Side-chain swaps in a minibinder against a Pseudomonas DUF2441 protein

The target is a DUF2441 domain-containing protein from Pseudomonas: MGSTGMNNIYFHVDHDTGYTKKGLHAVGQVIDTAKREHNPFYEVAMDFHSVYPVGSKAYPLLEFFRSDTANTHAAKVMPHVHHIMESHIKIIRELVFESVRTAHFNALPSRSRCIWVSESLDEARSWVKRLDGRGKAQILRVSVEGRLHTTSEGHLQQDSQSMPQLIESAHRYWRGEMVNGSRSETLLEGAMTVLEVVR

The starting binder is: SEKEDKQVDIMFDALEEIREKKVYTLEELEEILKEVVKQLKDLGQSKKSIELVIEPITRQFIFYNAVDSLEDLYR

The predicted pose of the binder on its target:
């Protein structure tokens, strides 16, 4: 099943930071979400756990943070606690968005399985700028086949929200509501075929 | 102990450097880890104790980049 629109040409930002060993995609390659369970970043993000060494022993996250050792080093430990909290806020958001999708918008592509594409070259270029030159990046012109959903990144809150607020943001995201001053994003659950590396 | 306190400082200094410099590539991480290993060896840490520091640093790097990639339209 193709998109609900008449155009099946999209753009994809192809990025390799070196910590994955996939490399960049080539012309003629097909990337198909049906051939994987989740996108690889989702799996890694959801498999987080951390341990902290004191001497020759390792301590789980909260046991370490409650310890006298962590208190002694609070000035260096606290910025790391902030980082961990920010990451968990984002993970909770992803779980709530998927729960709302499953319950109320189950025909739409999942953020956990999808490929992101851009409707225009200008949008793709704006996403490349956000990478700030890190790793290897290229823009691909692609032909897509599958389920598509266009919405706004503006619904992706970066800080803590009440559960009702987060659920409302998820509904707006899945309704495809645009947000003034925020970029759109398009989710694909299906296959994309690489037609051209854009210069 | 003083040795354990220095171990914790070395670990959290490395985590801070990764965050502050927005370390994104394995090559950048490897340079930081070489210095961490050197510092821990200078403290007389065993190979096992050094690995107990390096593994969580590496895991945090991978985790941070995965979470950040979910927002950056995501490879």
């Amino acid at each position: 099943m193709g998109s609900t629109g008449m155009n099946n040409i999209y753009f994809h930002v192809d990025h390799d930071t070196g910590y994955t060993k996939k490399g960049l995609h080539a012309v003629g390659q097909v990337i198909d979400t049906a051939k994987r369970e989740h996108n690889p970043f989702y799996e890694v993000a959801m498999d987080f756990h951390s341990v902290y060494p004191v001497g020759s022993k390792a301590y789980p996250l909260l046991e370490f943070f409650r310890s006298d050792t962590a208190n002694t080093h609070a000035a260096k430990v606290m910025p790391h606690v902030h980082h961990i909290m920010e990451s968990h806020i984002k993970i909770i958001r992803e779980l709530v968005f998927e729960s709302v999708r499953t319950a109320h918008f189950n025909a739409l592509p999942s953020r956990s399985r999808c490929i992101w594409v851009s409707e225009s070259l200008d949008e793709a270029r704006s996403w490349v700028k956000r990478l700030d030159g890190r790793g290897k990046a290229q823009i691909l012109r692609v032909s897509v086949e599958g389920r598509l959903h266009t919405t706004s990144e503006g619904h992706l809150q970066q800080d803590s929200q009440s559960m009702p607020q987060l659920i409302e943001s998820a509904h707006r995201y899945w309704r495809g509501e645009m947000v003034n001053g925020s970029r759109s994003e398009t989710l694909l659950e299906g296959a994309m075929t690489v037609l051209e590396v854009v210069r | 102990s003083e040795k354990e306190d220095k171990q914790v400082d070395i670990m959290f200094d490395a985590l801070e450097e990764i965050r502050e410099k927005k370390v994104y590539t394995l090559e950048e991480l490897e340079e930081i880890l070489k210095e961490v290993v050197k510092q821990l060896k200078d403290l007389g840490q065993s190979k096992k104790s050094i690995e107990l520091v390096i593994e969580p640093i590496t895991r945090q790097f991978i985790f941070y980049n995965a979470v950040d990639s979910l927002e950056d339209l995501y490879r």

All structures here, and every rise or fall in binding, come from computation and have not been checked by experiment.

1. What happens when the binder takes Q to Y at position 7, V to A at position 8 and K to R at position 48? It ranks far lower than its parent, the starting design, which is kept. In helix 1, Y7 preserves the hydrogen bond to the target's G55 backbone and adds one to P53, while A8 still meets target H73. R48, in helix 3, gives up a faint contact with target S56. Binder V53 loses target P53, so the bulky tyrosine may crowd this strand, but no swap is tested alone.

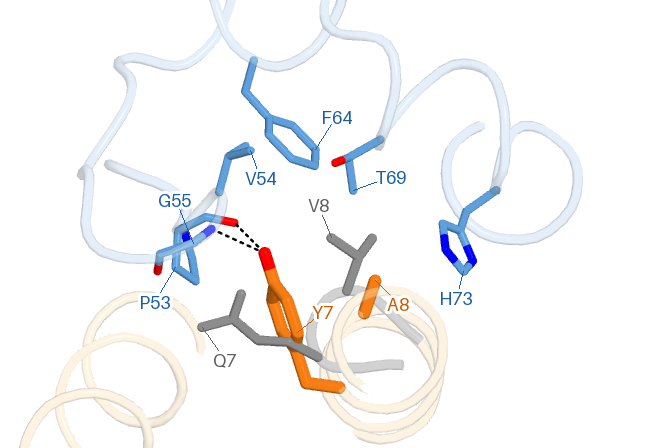
Positions 7 (Q to Y) and 8 (V to A) near target P53, G55 and H73, with old side chains gray, new ones orange and target residues blue. In every panel, a dashed line is a polar contact in that particular model; the text counts only contacts that most of the models share.

2. How does the binder fare with Y to M at position 24, V to T at position 67 and L to G at position 73? Computed binding is about level, and the parent stays. Loop residue M24 keeps target R134 and adds L131. T67, in helix 3, trades nonpolar contact with target A45 and S87 for F41 and a hydrogen bond to K90. G73 replaces a leucine that had no stable partner. Gains and losses may cancel.

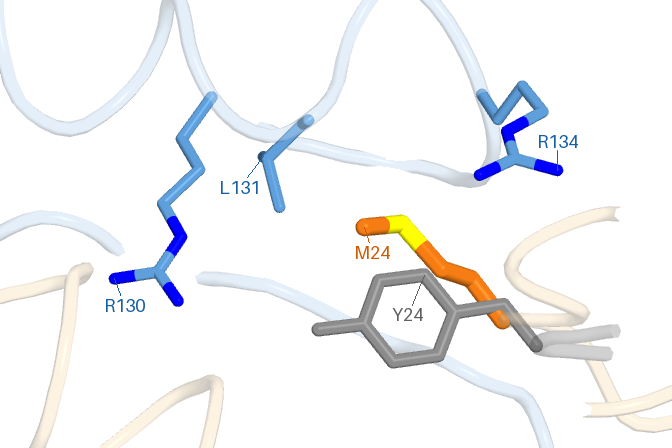
Y to M at position 24, with target R130, L131 and R134.

3. Do L to M at position 26 and I to V at position 54 alter the ranking? Hardly, so neither is kept. M26, in helix 2, lies against target G18 and Y19 as leucine did, adding a backbone hydrogen bond to T17. Position 54 stays off the target. Both swaps preserve hydrophobic character, which probably explains the tolerance.

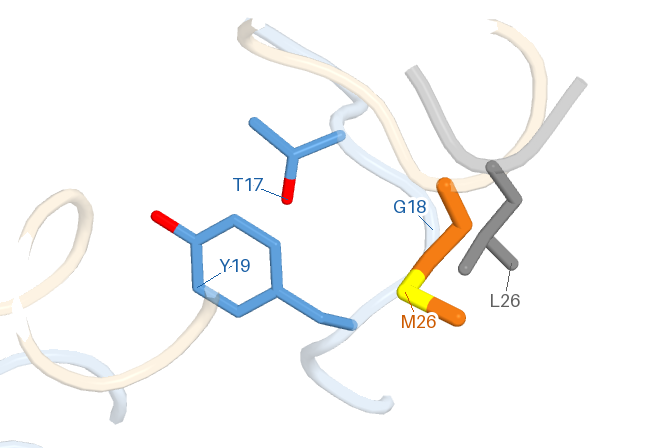
L to M at position 26, with target T17, G18 and Y19.

4. What comes of Y to E at position 24, Y to S at position 64 and Y to L at position 74? The design ranks with the parent, which remains. E24 forms a salt bridge with target R134, and S64 in helix 3 hydrogen-bonds to target H83, a residue the tyrosine rested against. L74 loses target W116. None of these tyrosines seems indispensable, though the new polar bonds may offset the lost rings.

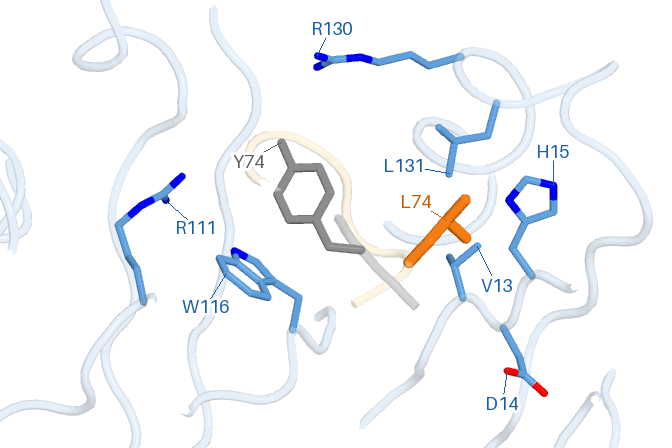
Y to L at position 74, with target V13, H15 and W116.

5. What is the effect of E to V at position 4 with R to H at position 75? Predicted binding barely moves, and both swaps are dropped. V4 only grazes target V54 and G55, where glutamate made fuller contact. H75 keeps target F41 but lets go of H15. These contacts at the binder's two ends appear to contribute little.

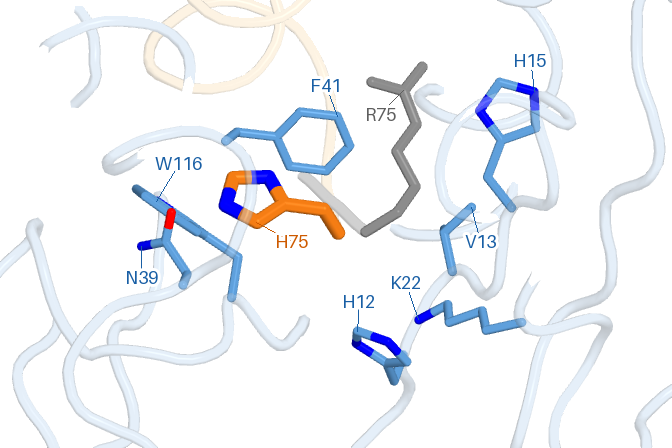
R to H at position 75, with target H15 and F41.

6. Where do V to Y at position 8, Q to L at position 60 and N to Y at position 65 leave the binder? It is a poorer predicted binder, so the parent stands. Y8 spreads from target H73 to P53 and T69, and Y65 from target Y19 to T17 and F41. However, L60 in helix 3 cannot make glutamine's hydrogen bond to target S50, and binder E4 and Q7 lose their hold on target G55. Either loss could outweigh the added surface.

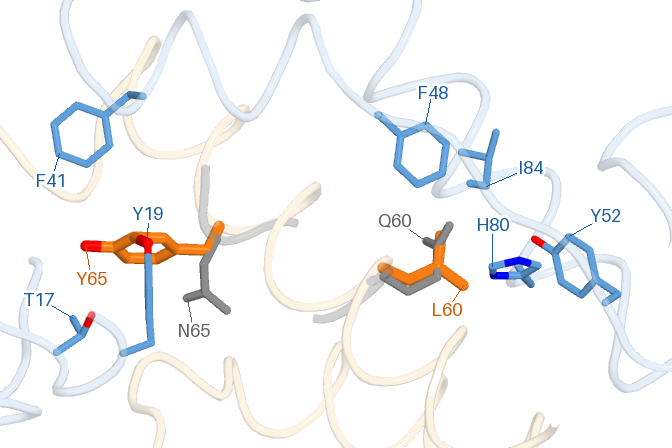
Q to L at position 60 and N to Y at position 65, with target Y19, F41, F48 and H80.

7. How does computed binding respond to D to Q at position 9, K to L at position 22 and E to R at position 71? It goes down, and the parent is retained. Q9 loses aspartate's salt bridge to target K76 and its hydrogen bond to H73. R71 abandons salt bridges with target K90 and R93 and turns toward W116 and W127. L22 keeps its backbone bond to target R134. Removing acids that face basic residues is the likely cost.

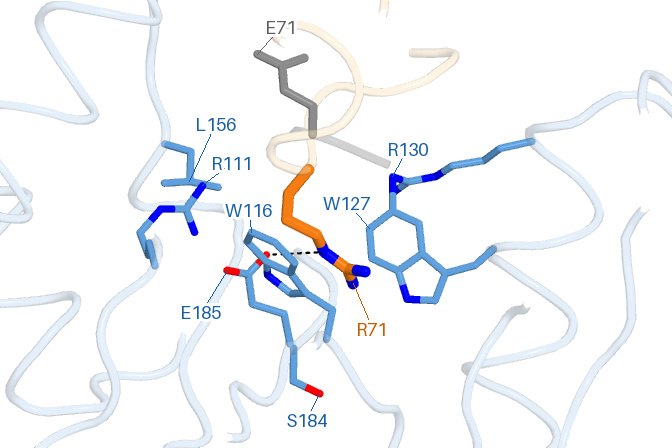
E to R at position 71, with target W116, W127 and R130.

8. What about S to D at position 69 and E to D at position 71? The ranking is essentially unchanged, and the parent carries on. At the end of helix 3, D71 reproduces glutamate's salt bridges to target K90 and R93 and its hydrogen bond to Q158. D69 adds a hydrogen bond to target Y19. Charge seems to matter more than length at position 71.

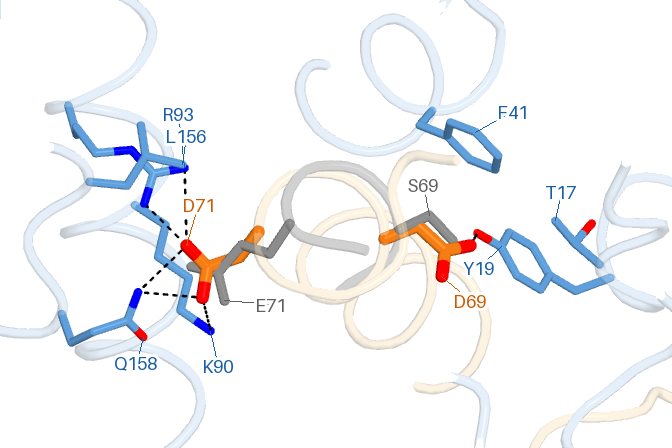
S to D at position 69 and E to D at position 71, with target Y19, F41, K90 and R93.

9. What follows from F to I at position 61, F to N at position 63 and R to L at position 75? Computed binding falls steeply, and all three are discarded. I61 still meets target Y19, but N63 touches only target V44, where phenylalanine lay among A45, F48, S87 and I91. L75 leaves target H15 and F41. The binder settles differently, and its Y64 and A66 lose contacts too. That rearrangement may explain the fall, which cannot be assigned to one swap.

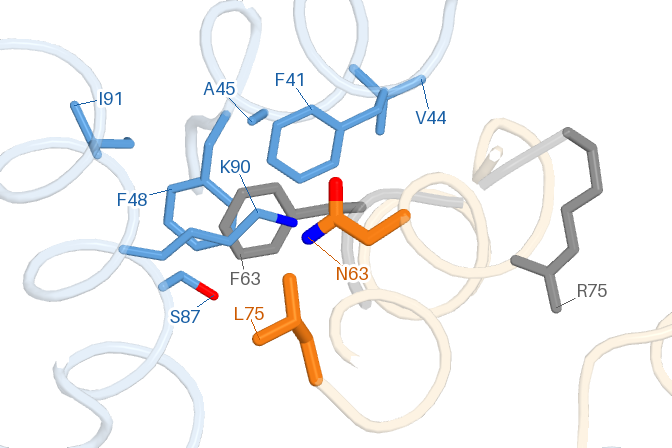
F to N at position 63 and R to L at position 75, with target V44, A45, F48 and I91.

10. How do D to W at position 13 and S to I at position 69 compare with the parent? They rank lower and are not kept. D13 in helix 1 formed a salt bridge with target K76, and S69 sat against target F41. Neither larger side chain finds a lasting partner, so hydrophobic bulk apparently offers nothing to replace the lost charge pair.

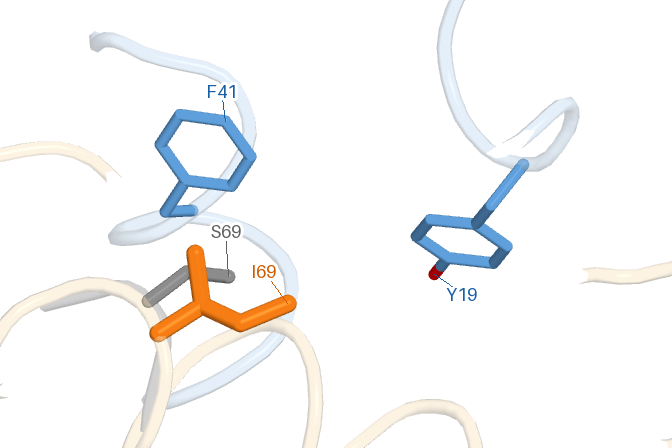
S to I at position 69, with target Y19 and F41.

11. What results from D to N at position 13 with E to R at position 71? The parent stays, as this is a poorer predicted binder. N13 hydrogen-bonds to target K76 but has no charge to pair with it, and binder D9 loses its bridge to that lysine as well. R71 puts a positive charge beside target K90. With trials 7 and 10, this suggests that both basic sites prefer acidic partners.

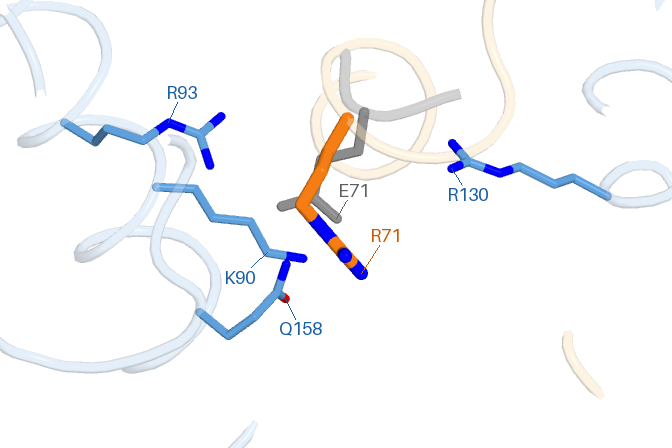
E to R at position 71, with target K90, R93 and Q158.

12. What does the binder's tail do with L to M at position 73, Y to V at position 74 and R to L at position 75? The design ranks about the same, leaving the parent in place. Previously unengaged, position 73 now reaches target W116, W127 and E185. V74 moves from target W116 to H15 and L131, and L75 lies against target N39, F41 and W116. The contacts do not explain why this extra coverage brings no gain.

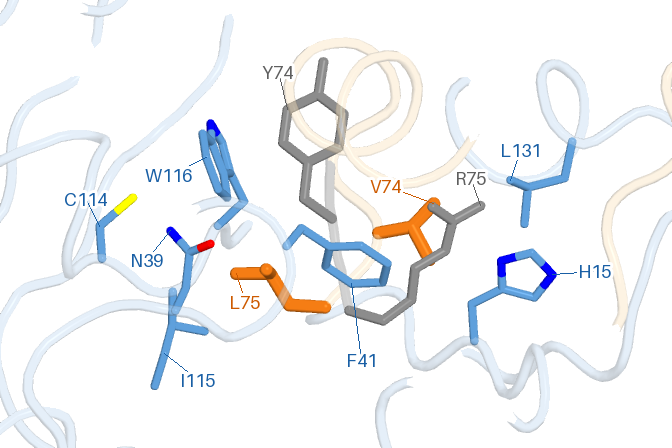
Y to V at position 74 and R to L at position 75, with target H15, F41, W116 and L131.

13. What do P to A at position 56, D to H at position 72 and L to G at position 73 bring? Computed binding goes up, and this design becomes the parent. H72 exchanges a salt bridge with target R130 for a hydrogen bond and contact with both R130 and W127. A56 touches target V51 more lightly than proline, but restores a backbone amide hydrogen that may steady helix 3. G73 just brushes target W116 and gave no gain in trial 2's combination. The credit cannot be divided.

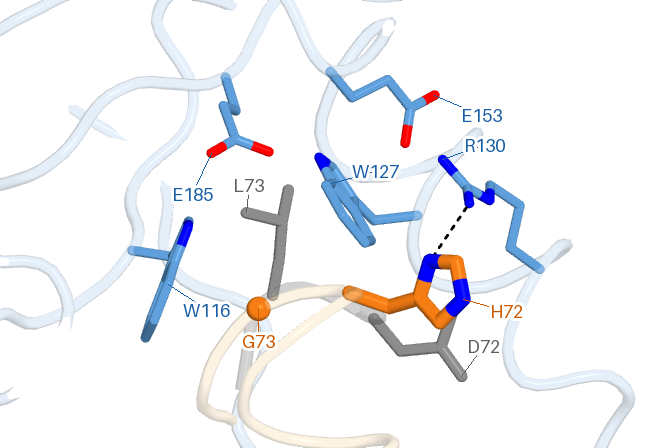
D to H at position 72 and L to G at position 73, with target W116, W127 and R130.

14. How does this parent respond to R to L at position 59 and F to N at position 63? The result is a better predicted binder and takes over as parent. L59 keeps target H49 but releases F48. N63 gives up a broad, largely hydrophobic patch, yet retains target F48 and hydrogen-bonds to the H49 backbone, while binder V67 gains F48. Asparagine lacked that bond in trial 9, so its value probably depends on the surrounding binder residues.

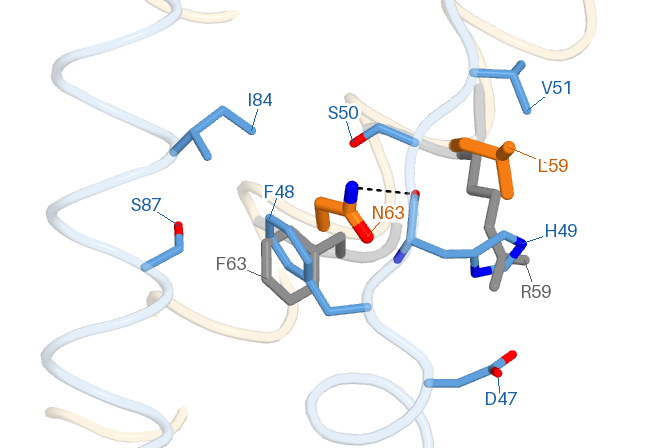
R to L at position 59 and F to N at position 63, with target F48, H49 and S87.

15. What is the outcome of R to P at position 19, S to D at position 69 and R to D at position 75? The design ranks lower, so the parent holds. P19 loses arginine's contact with target H83 and may distort helix 1. D69 and D75 both leave target F41, with D75 bonding to target H25 and R36 instead. Binder Q60 also loses its hydrogen bond to target S50. Since D69 was tolerated in trial 8, proline is a plausible but unproven cause.

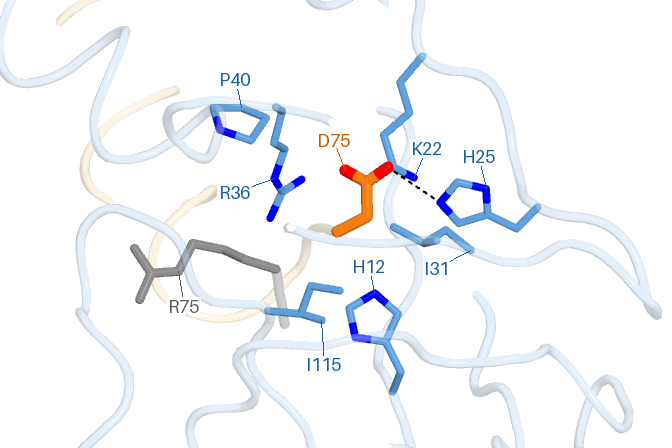
R to D at position 75, with target H25 and R36 and the old binder overlaid on the new pose.

16. Does the ranking move with Q to E at position 45 and R to D at position 75? Not appreciably, and the parent is unchanged. Loop position 45 makes no lasting target contact either way, and D75 moves from target F41 to target K22. Aspartate at position 75 therefore seems unlikely to account for trial 15 alone.

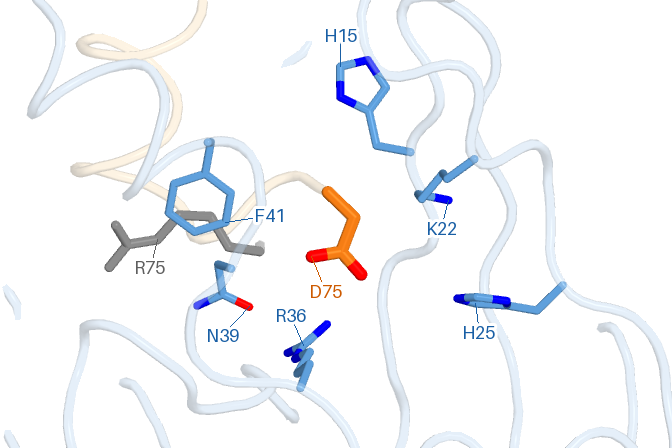
R to D at position 75, with target K22 and F41 and the old binder overlaid on the new pose.

17. What happens with E to Y at position 4, A to P at position 56 and Q to S at position 60? Computed binding drops sharply, and the parent is kept. Y4 meets target V54 and G55 as before. P56 shifts from target V51 and P53 to Y52. The shorter S60 bonds to target H83 instead of S50, and binder N63 loses its bond to the target's H49 backbone. Helix 3 seems to lose its grip on this stretch, through the proline, the serine or both.

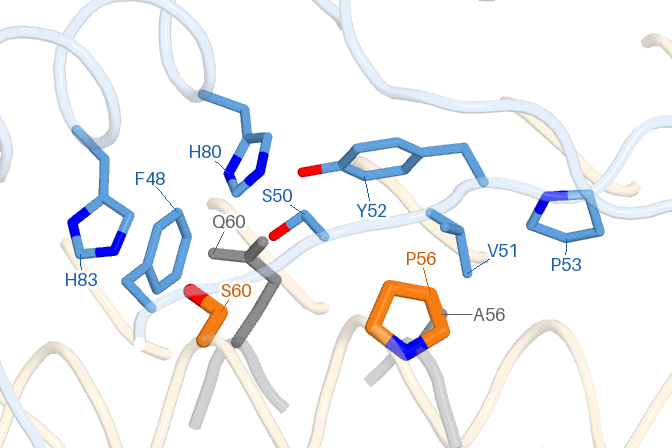
A to P at position 56 and Q to S at position 60, with target S50, V51, Y52 and H83.

The best design is that of trial 14, which ranks higher than the start and has a confidently predicted interface. It carries A56, L59, N63, H72 and G73: SEKEDKQVDIMFDALEEIREKKVYTLEELEEILKEVVKQLKDLGQSKKSIELVIEAITLQFINYNAVDSLEHGYR

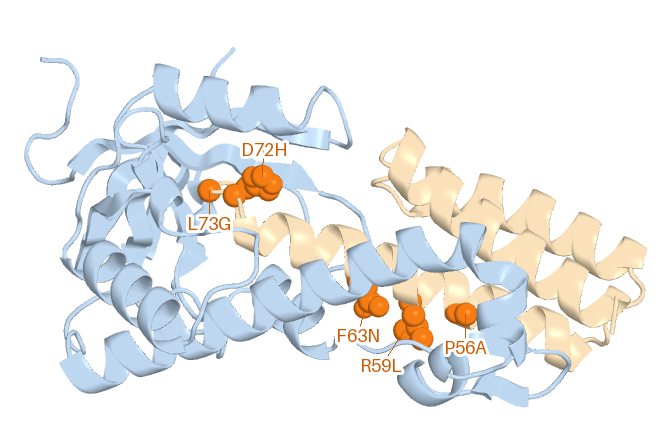
The final complex, with the target pale blue, the binder pale orange and side chains that differ from the start as orange spheres.

The predictions favor acids facing the target's basic residues: binder D9 and D13 for target K76, and glutamate or aspartate at position 71 for target K90 and R93. In helix 1, binder F12 lies among target Y52, F64, V77 and H80, though it was never varied. Both designs that changed binder V8, beside target H73, ranked lower, albeit with other swaps.

Along helix 3, the predictions favor alanine at position 56 and a glutamine at position 60 that reaches target S50. In that setting, leucine at 59 and asparagine at 63 together suit target F48 and H49. Histidine at 72, followed by glycine, suits target R130, while positions 24, 26, 74 and 75 tolerate variety. The models argue against removing the acids at 9, 13 and 71, giving up the bond to target S50, introducing proline into the helices, or adding bulk merely to touch more of the target.